# Fitting a minibinder to the helical face of a Dabb family protein

A proline stands out at this site on the target, a bacterial Dabb family protein. Its ring sits at the start of a helix, among valines and alanines, with an asparagine and a glutamine to one side and an arginine to the other. Nothing here comes from a binding experiment: every structure and outcome is computed.

Target sequence: MLRHVVLFKLADPTPDKLQEVKDKLLSLKGRVPQLLDIEVGIDVVRSERSYDVALITTFASLEDMNAYQVHPYHVEVGSFIATVRQAAAAVDFIID

Starting binder, 81 residues: SNYDFENMSIEEIINLLRRVAKEGRSEEEVMDVITALFEKIVKDGLSRREIIEILKIMIGILKDYSKRLAAMIKFVLEQFQ

Modelled complex:
Amino acid sequence: MLRHVVLFKLADPTPDKLQEVKDKLLSLKGRVPQLLDIEVGIDVVRSERSYDVALITTFASLEDMNAYQVHPYHVEVGSFIATVRQAAAAVDFIID
Amino acid sequence: SNYDFENMSIEEIINLLRRVAKEGRSEEEVMDVITALFEKIVKDGLSRREIIEILKIMIGILKDYSKRLAAMIKFVLEQFQ
């Protein structure tokens, strides 16, 4: 299985904006057939190296993640995230 | 939708997108075509390289129709590059 992890740093990380981003990302649950699992967390350490929001998703394969990336609902959510994020970083890895 | 997407090839859907954008059709109609194209990409099992190529074509079509839609497709392209 494939795990897709994305860290976001928001341009304006107010508590309301952080919660809005979390809710928007969690709205993917049950809307994308290939999305096997989703977890979203808001950082609580707030250090210099900290990002603001973590997205953790699981897929059966890279092909399924590609389908997720072009899924209309994901595209809509991702377009919203793009308007509020300052930076993103991702790691994609195989799990057994 | 006004179109029979299930019986269209990817090339035919791309040509339709080009036409509806050039004709200045509504964003709702253009979005329906974009959605159908993404669904066809998944159904046909296109490779990562083929998906990147199609996304670049879509950006070229949409850039003069809607900055918002072109930016949306550019965001999708970033997920593959």

From the binder's helix 2, Thr35, Phe38 and Val42 rest on target Pro72, Val70 and Ala67, respectively. Helix 3 brings Arg48 and Ile51 to target Asn66. Helix 4 contributes Met72, Phe75, Val76, Glu78, Gln79 and Phe80, which span the target from Asn66 to Arg85.

## 1. E78R

Reversing this charge on helix 4 is predicted to impair binding. Binder Glu78 forms a salt bridge with target Arg85, and an arginine would presumably turn that attraction into repulsion. The mutant cannot be placed reliably on the target, so this explanation is tentative.

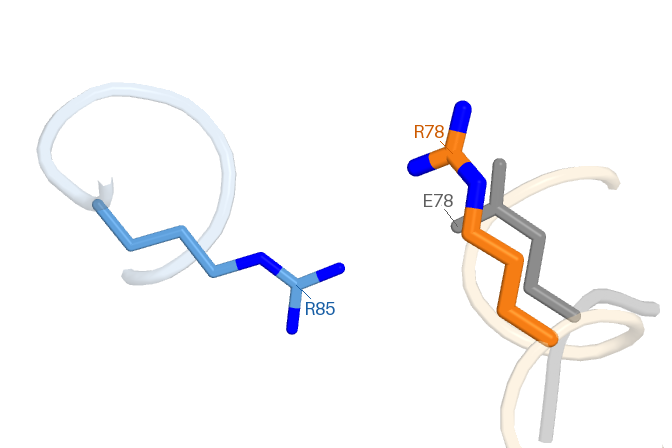
E78R beside target Arg85, with the old side chain in gray, the new one in orange and the target's residues in blue. The close-ups each come from a single predicted structure, whose polar contacts are dashed; the text follows the consensus of the predictions, so the two can differ.

## 2. I51L and F75I

With this pair, predicted affinity decreases relative to the starting design. Binder Phe75 lies across target Gly78, Ala82 and Arg85, whereas isoleucine keeps only Ala82. On helix 3, residue 51 moves from target Asn66 to Val70, and binder Gln79 also leaves target Gln69. Lost coverage may be the cost, though either mutation could be responsible.

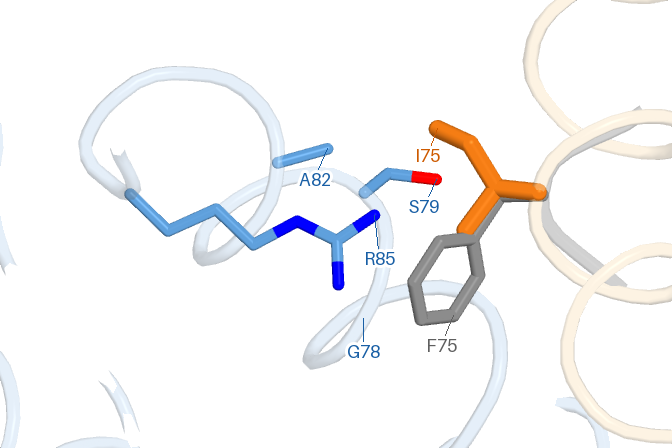
F75I with target Gly78, Ser79, Ala82 and Arg85.

## 3. V42I

V42I is predicted to improve binding greatly, and this mutant becomes the best design so far. The valine on helix 2 meets only target Ala67, while isoleucine also reaches Val70 and His71. Nearby, binder Phe38 gains contact with target Pro72. Isoleucine keeps valine's branching and adds a carbon, which probably gives a snugger fit and buries more nonpolar surface.

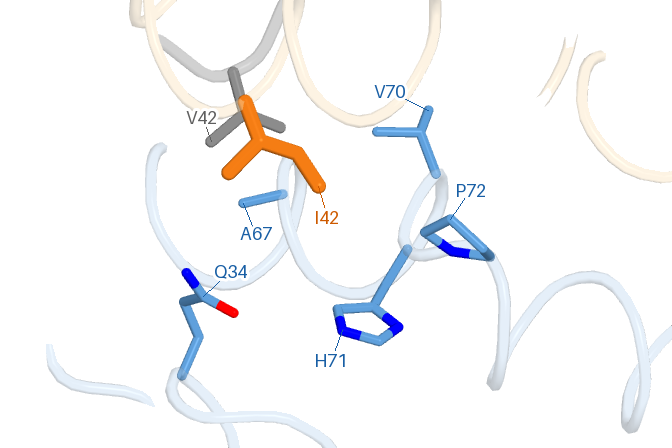
V42I among target Ala67, Val70, His71 and Pro72.

## 4. E39M, M72N, F75Q and V76L

Added to the Ile42 design, these mutations are predicted to destabilize the complex. On helix 4, Asn72 gives up methionine's packing against target Val75, and Leu76 only grazes that valine. Binder Gln75 keeps target Ala82 and hydrogen-bonds to the Gly78 backbone, but loses Arg85.

There are gains too: binder Met39 settles on target Pro72, and binder Arg48 bonds to target Gln69. They apparently fail to repay the loss of hydrophobic cover over target Val75.

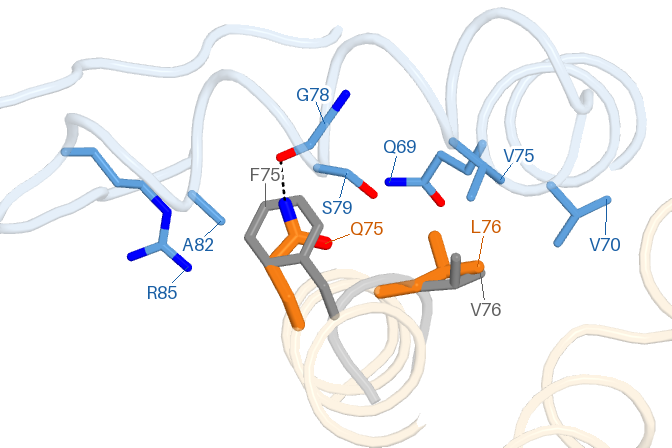
F75Q and V76L facing target Gln69, Val75, Gly78, Ala82 and Arg85.

## 5. F38L and V76T

Predicted affinity increases with F38L and V76T, and both are carried forward alongside Ile42. Binder Leu38 keeps the phenylalanine's contacts with target Pro72 and Val75 but releases Val70. Binder Thr76 now touches target Val70 as well as Val75. Helices 2 and 4 may be sharing this patch more comfortably, although neither mutation can be credited separately.

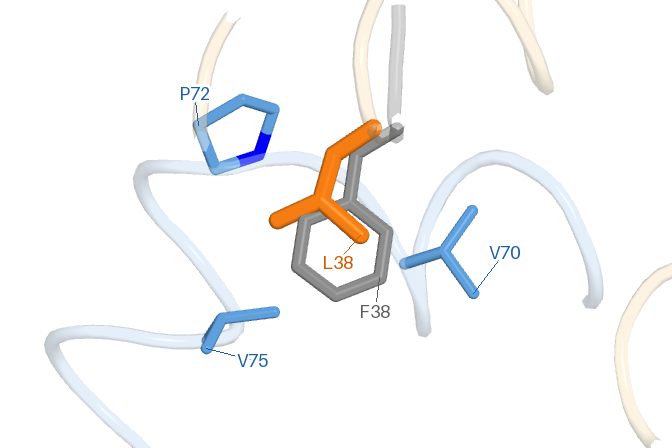
F38L against target Val70, Pro72 and Val75.

## 6. E39P, I42V, F75Y and Q79Y

This combination is predicted to impair binding severely. The binder shifts on the target, with its new Tyr79 lying against Met65, Asn66 and Gln69 and hydrogen-bonding to Asn66. Binder Arg48 loses that asparagine, and Tyr75 lacks phenylalanine's contact with target Ala82.

On helix 2, Val42 loses target Ala67 and His71, while Leu38 and Pro39 come away from target Pro72. Proline cannot donate a backbone hydrogen bond, so a distorted helix may add to the cost of shortening Ile42.

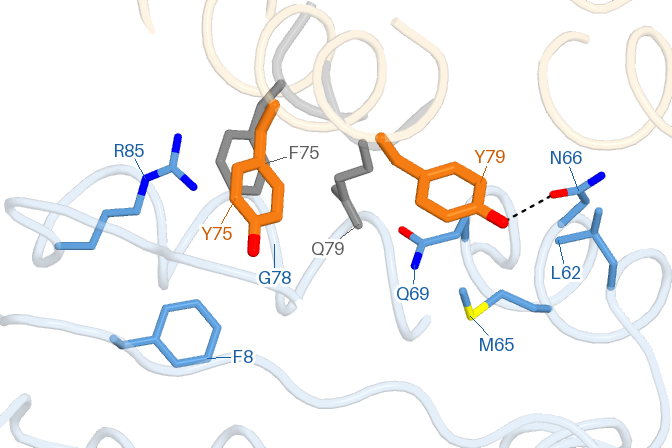
F75Y and Q79Y with target Met65, Asn66, Gln69, Gly78 and Arg85.

## 7. I41L, L55V, E78D and F80Y

Together these mutations are predicted to destabilize the complex strongly. Beforehand, binder Ile41 and Leu55 only brush target Val70, Glu78 is at the edge of contact with target Arg85, and Phe80 sits against target Asn66, Gln69 and Val70. No dependable arrangement emerges for the mutant, so contacts cannot explain the loss. Disturbed packing between the binder's helices is one possibility, and a poorly accommodated tyrosine hydroxyl is another.

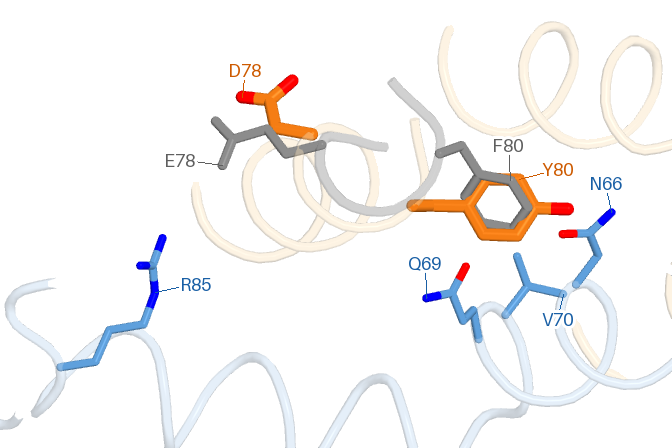
F80Y and E78D near target Asn66, Gln69, Val70 and Arg85.

## 8. I51S and F75L

Here predicted affinity decreases. Binder Ile51 lightly touches target Asn66 and Val70, and serine makes no lasting contact in its place. Binder Leu75 keeps target Ala82 but loses Gly78 and Arg85, as isoleucine does in mutant 2, and binder Leu38 slips off target Val75. Thinner nonpolar packing is a plausible cause.

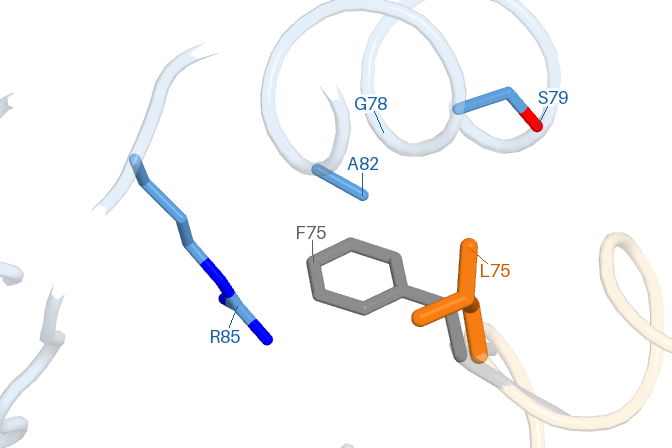
F75L opposite target Gly78, Ser79, Ala82 and Arg85.

## 9. T35G

On its own, T35G is predicted to impair binding. Binder Thr35 leans on the ring of target Pro72, which glycine hardly reaches. That small contact seems worth having, though glycine's flexibility could also loosen helix 2.

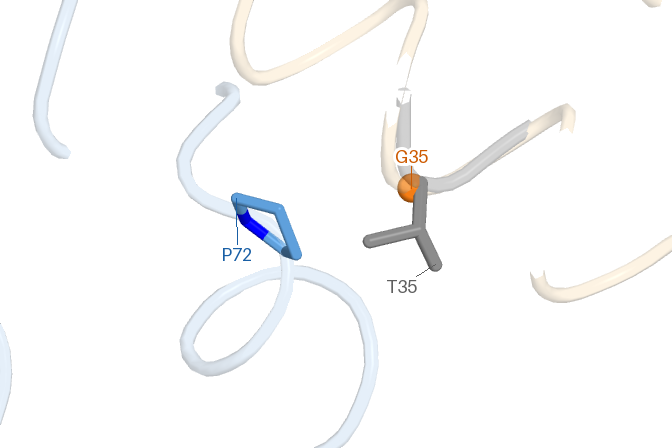
T35G next to target Pro72.

## 10. A36G, E39N, F75V and F80M

This set is predicted to stabilize the complex, and all four mutations join the best design so far. On helix 2, position 36 has no persistent target contact before or after, and Asn39 rests on target Pro72 just as glutamate does. On helix 4, Val75 loses target Arg85 but holds both Gly78 and Ala82, unlike isoleucine or leucine there. Binder Met80 inherits phenylalanine's contacts with target Asn66, Gln69 and Val70.

Binder Arg48 also gains a hydrogen bond to target Gln69. Replacing two rigid rings may let helix 4 seat better, but the contacts do not single out a cause.

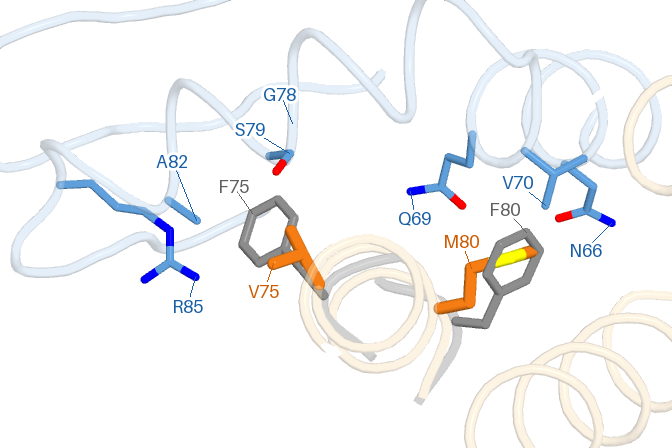
F75V and F80M with target Asn66, Gln69, Val70, Gly78, Ala82 and Arg85.

## 11. I42V, M72F, I73M and Q79R

Predicted affinity decreases sharply for this mutant. Binder Val42 and Phe72 touch the same target residues as their predecessors, and Met73 gives up only a marginal contact. Binder Arg79 hydrogen-bonds to the backbone of target Gly78 but brings a positive charge close to target Arg85. Meanwhile binder Val75 loses target Gly78, and binder Thr76 loses target Val70.

Repulsion and poorer seating of helix 4 may both contribute. Mutant 3 suggests that returning to valine at 42 costs something too, even with its partners unchanged.

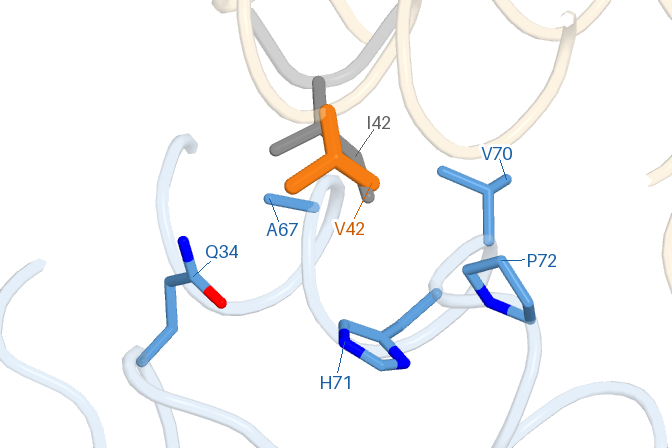
I42V among target Ala67, Val70, His71 and Pro72.

## 12. R48L

R48L leaves predicted affinity essentially unchanged and is not kept. From helix 3, Arg48 hydrogen-bonds to target Asn66 and Gln69, whereas leucine merely skims Asn66. Binder Val75 also loses target Gly78. The hydrogen bonds seem to bring little net benefit, perhaps because water satisfies these polar groups about as well.

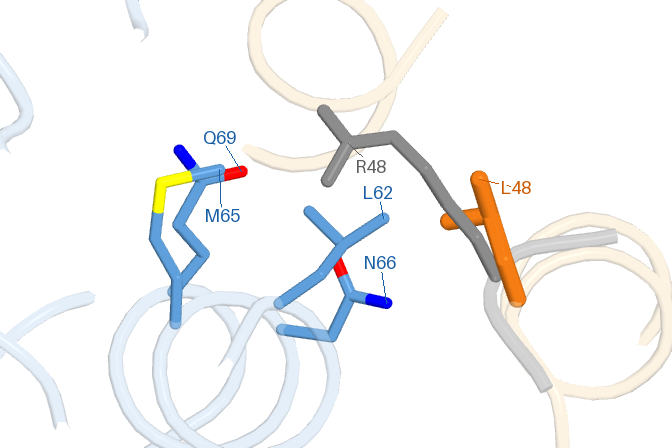
R48L beside target Leu62, Met65, Asn66 and Gln69.

## 13. K74E

This charge reversal is predicted to have little effect on binding, so Lys74 stays. Neither side chain engages the target steadily from this position on helix 4. Binder Glu78 regains its salt bridge with target Arg85, without evident benefit.

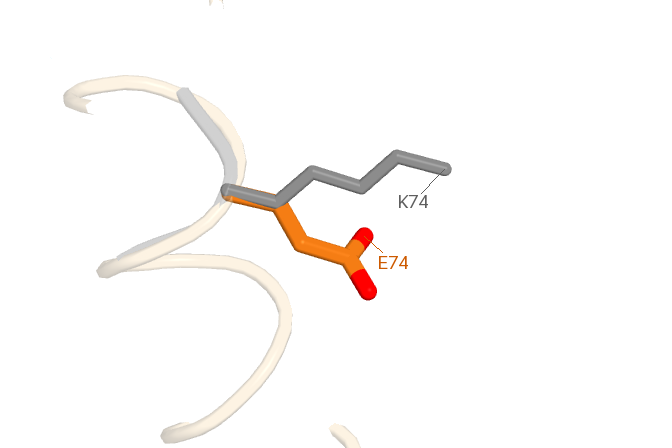
K74E on the binder, with no target residue close enough to be drawn.

## 14. T76I

Isoleucine at 76 is predicted to destabilize the complex. It touches target Val70 and Val75 just as threonine does, but its neighbors on helix 4 suffer: Met72 loses target Ser79, binder Val75 loses target Gly78, and Met80 loses target Val70. The larger side chain probably props the helix away from the surface, which would also fit the weak contacts of Leu76 in mutant 4.

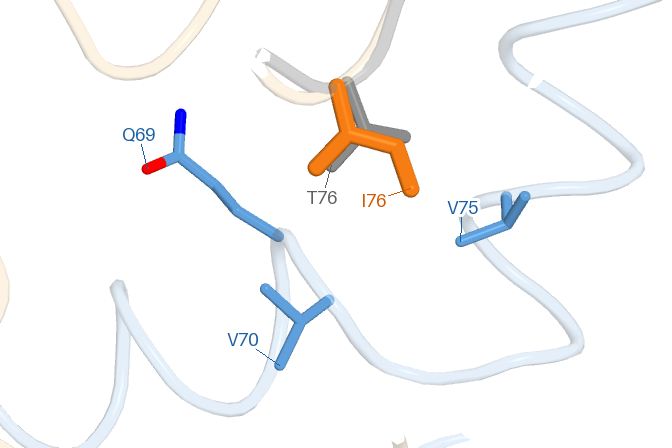
T76I against target Gln69, Val70 and Val75.

## 15. I41T, R48E, V75A and Q79D

These mutations are jointly predicted to impair binding. Binder Asp79 gains a salt bridge with target Arg85, but Ala75 scarcely reaches target Gly78 and Ala82. Binder Glu48 stays against target Asn66 without arginine's hydrogen bonds, and position 41 remains on the fringe of target Val70. Since mutant 12 sheds those bonds at no clear cost, likelier causes are the lost packing at 75, the new charge at 48 or the more polar residue at 41.

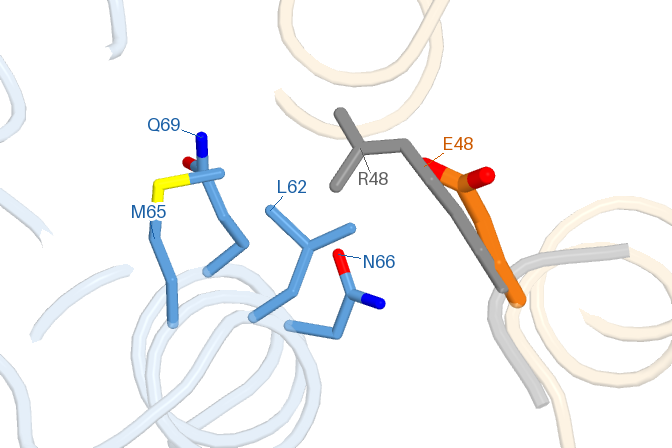
R48E beside target Leu62, Met65, Asn66 and Gln69.

## 16. L38Q and I42F

With these two mutations on helix 2, predicted affinity decreases steeply. In the best design so far, Leu38 covers target Pro72 and Ile42 fits against target Ala67, Val70 and His71. The mutant's position on the target is too uncertain to show new contacts. Phenylalanine may overfill the space at 42, while glutamine would bring a polar amide to a nonpolar patch.

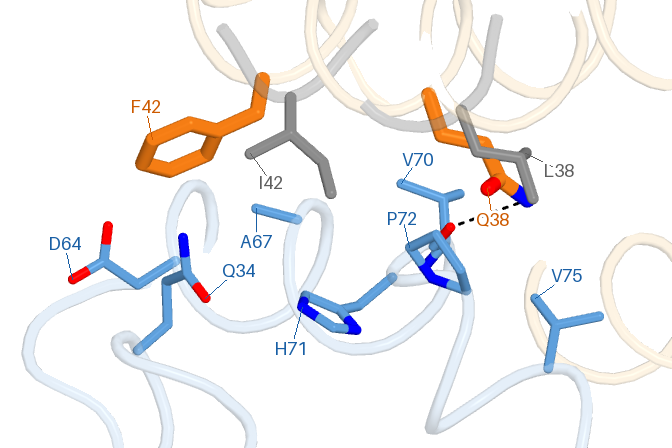
I42F and L38Q with target Ala67, Val70, His71, Pro72 and Val75.

## The resulting design

Mutant 10 is the best overall, with predicted binding greatly improved over the start. It carries A36G, F38L, E39N, V42I, F75V, V76T and F80M.

Final sequence: SNYDFENMSIEEIINLLRRVAKEGRSEEEVMDVITGLLNKIIKDGLSRREIIEILKIMIGILKDYSKRLAAMIKVTLEQMQ

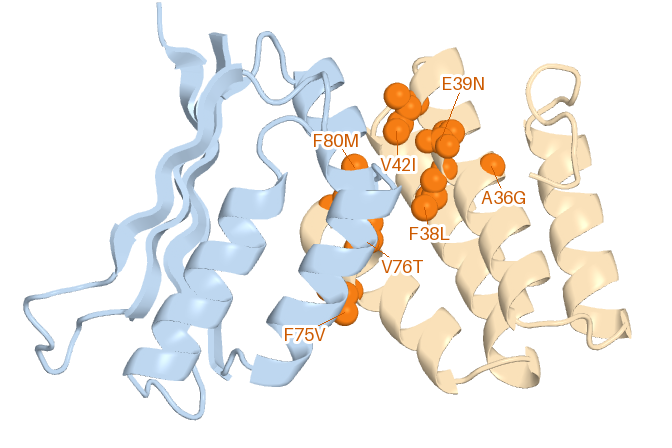
The whole final complex, with the target in pale blue, the binder in pale orange and side chains that differ from the start as orange spheres.

## What this target wants

The predictions favor close, mostly nonpolar packing from binder helices 2 and 4. The clearest preference is for isoleucine at binder position 42, against target Ala67, Val70 and His71. Target Pro72 is covered by binder Thr35, Leu38 and Asn39, and threonine is preferred to glycine at 35.

On helix 4, the predictions favor a compact threonine at 76 over target Val70 and Val75. Flexible methionines flank it, Met72 on target Val75 and Ser79, and Met80 on target Asn66, Gln69 and Val70. Valine at binder position 75 covers target Gly78 and Ala82, though it, Leu38, Asn39 and Met80 are supported only in combination with other mutations.

Polar contacts appear to count for less, since the hydrogen bonds of binder Arg48 are dispensable and an added salt bridge guarantees no gain. The predictions argue against extra bulk at binder position 76 and against positive charge near target Arg85. Less directly, they disfavor proline within helix 2, an aromatic ring at 42, and polar replacements at binder positions 38 and 72.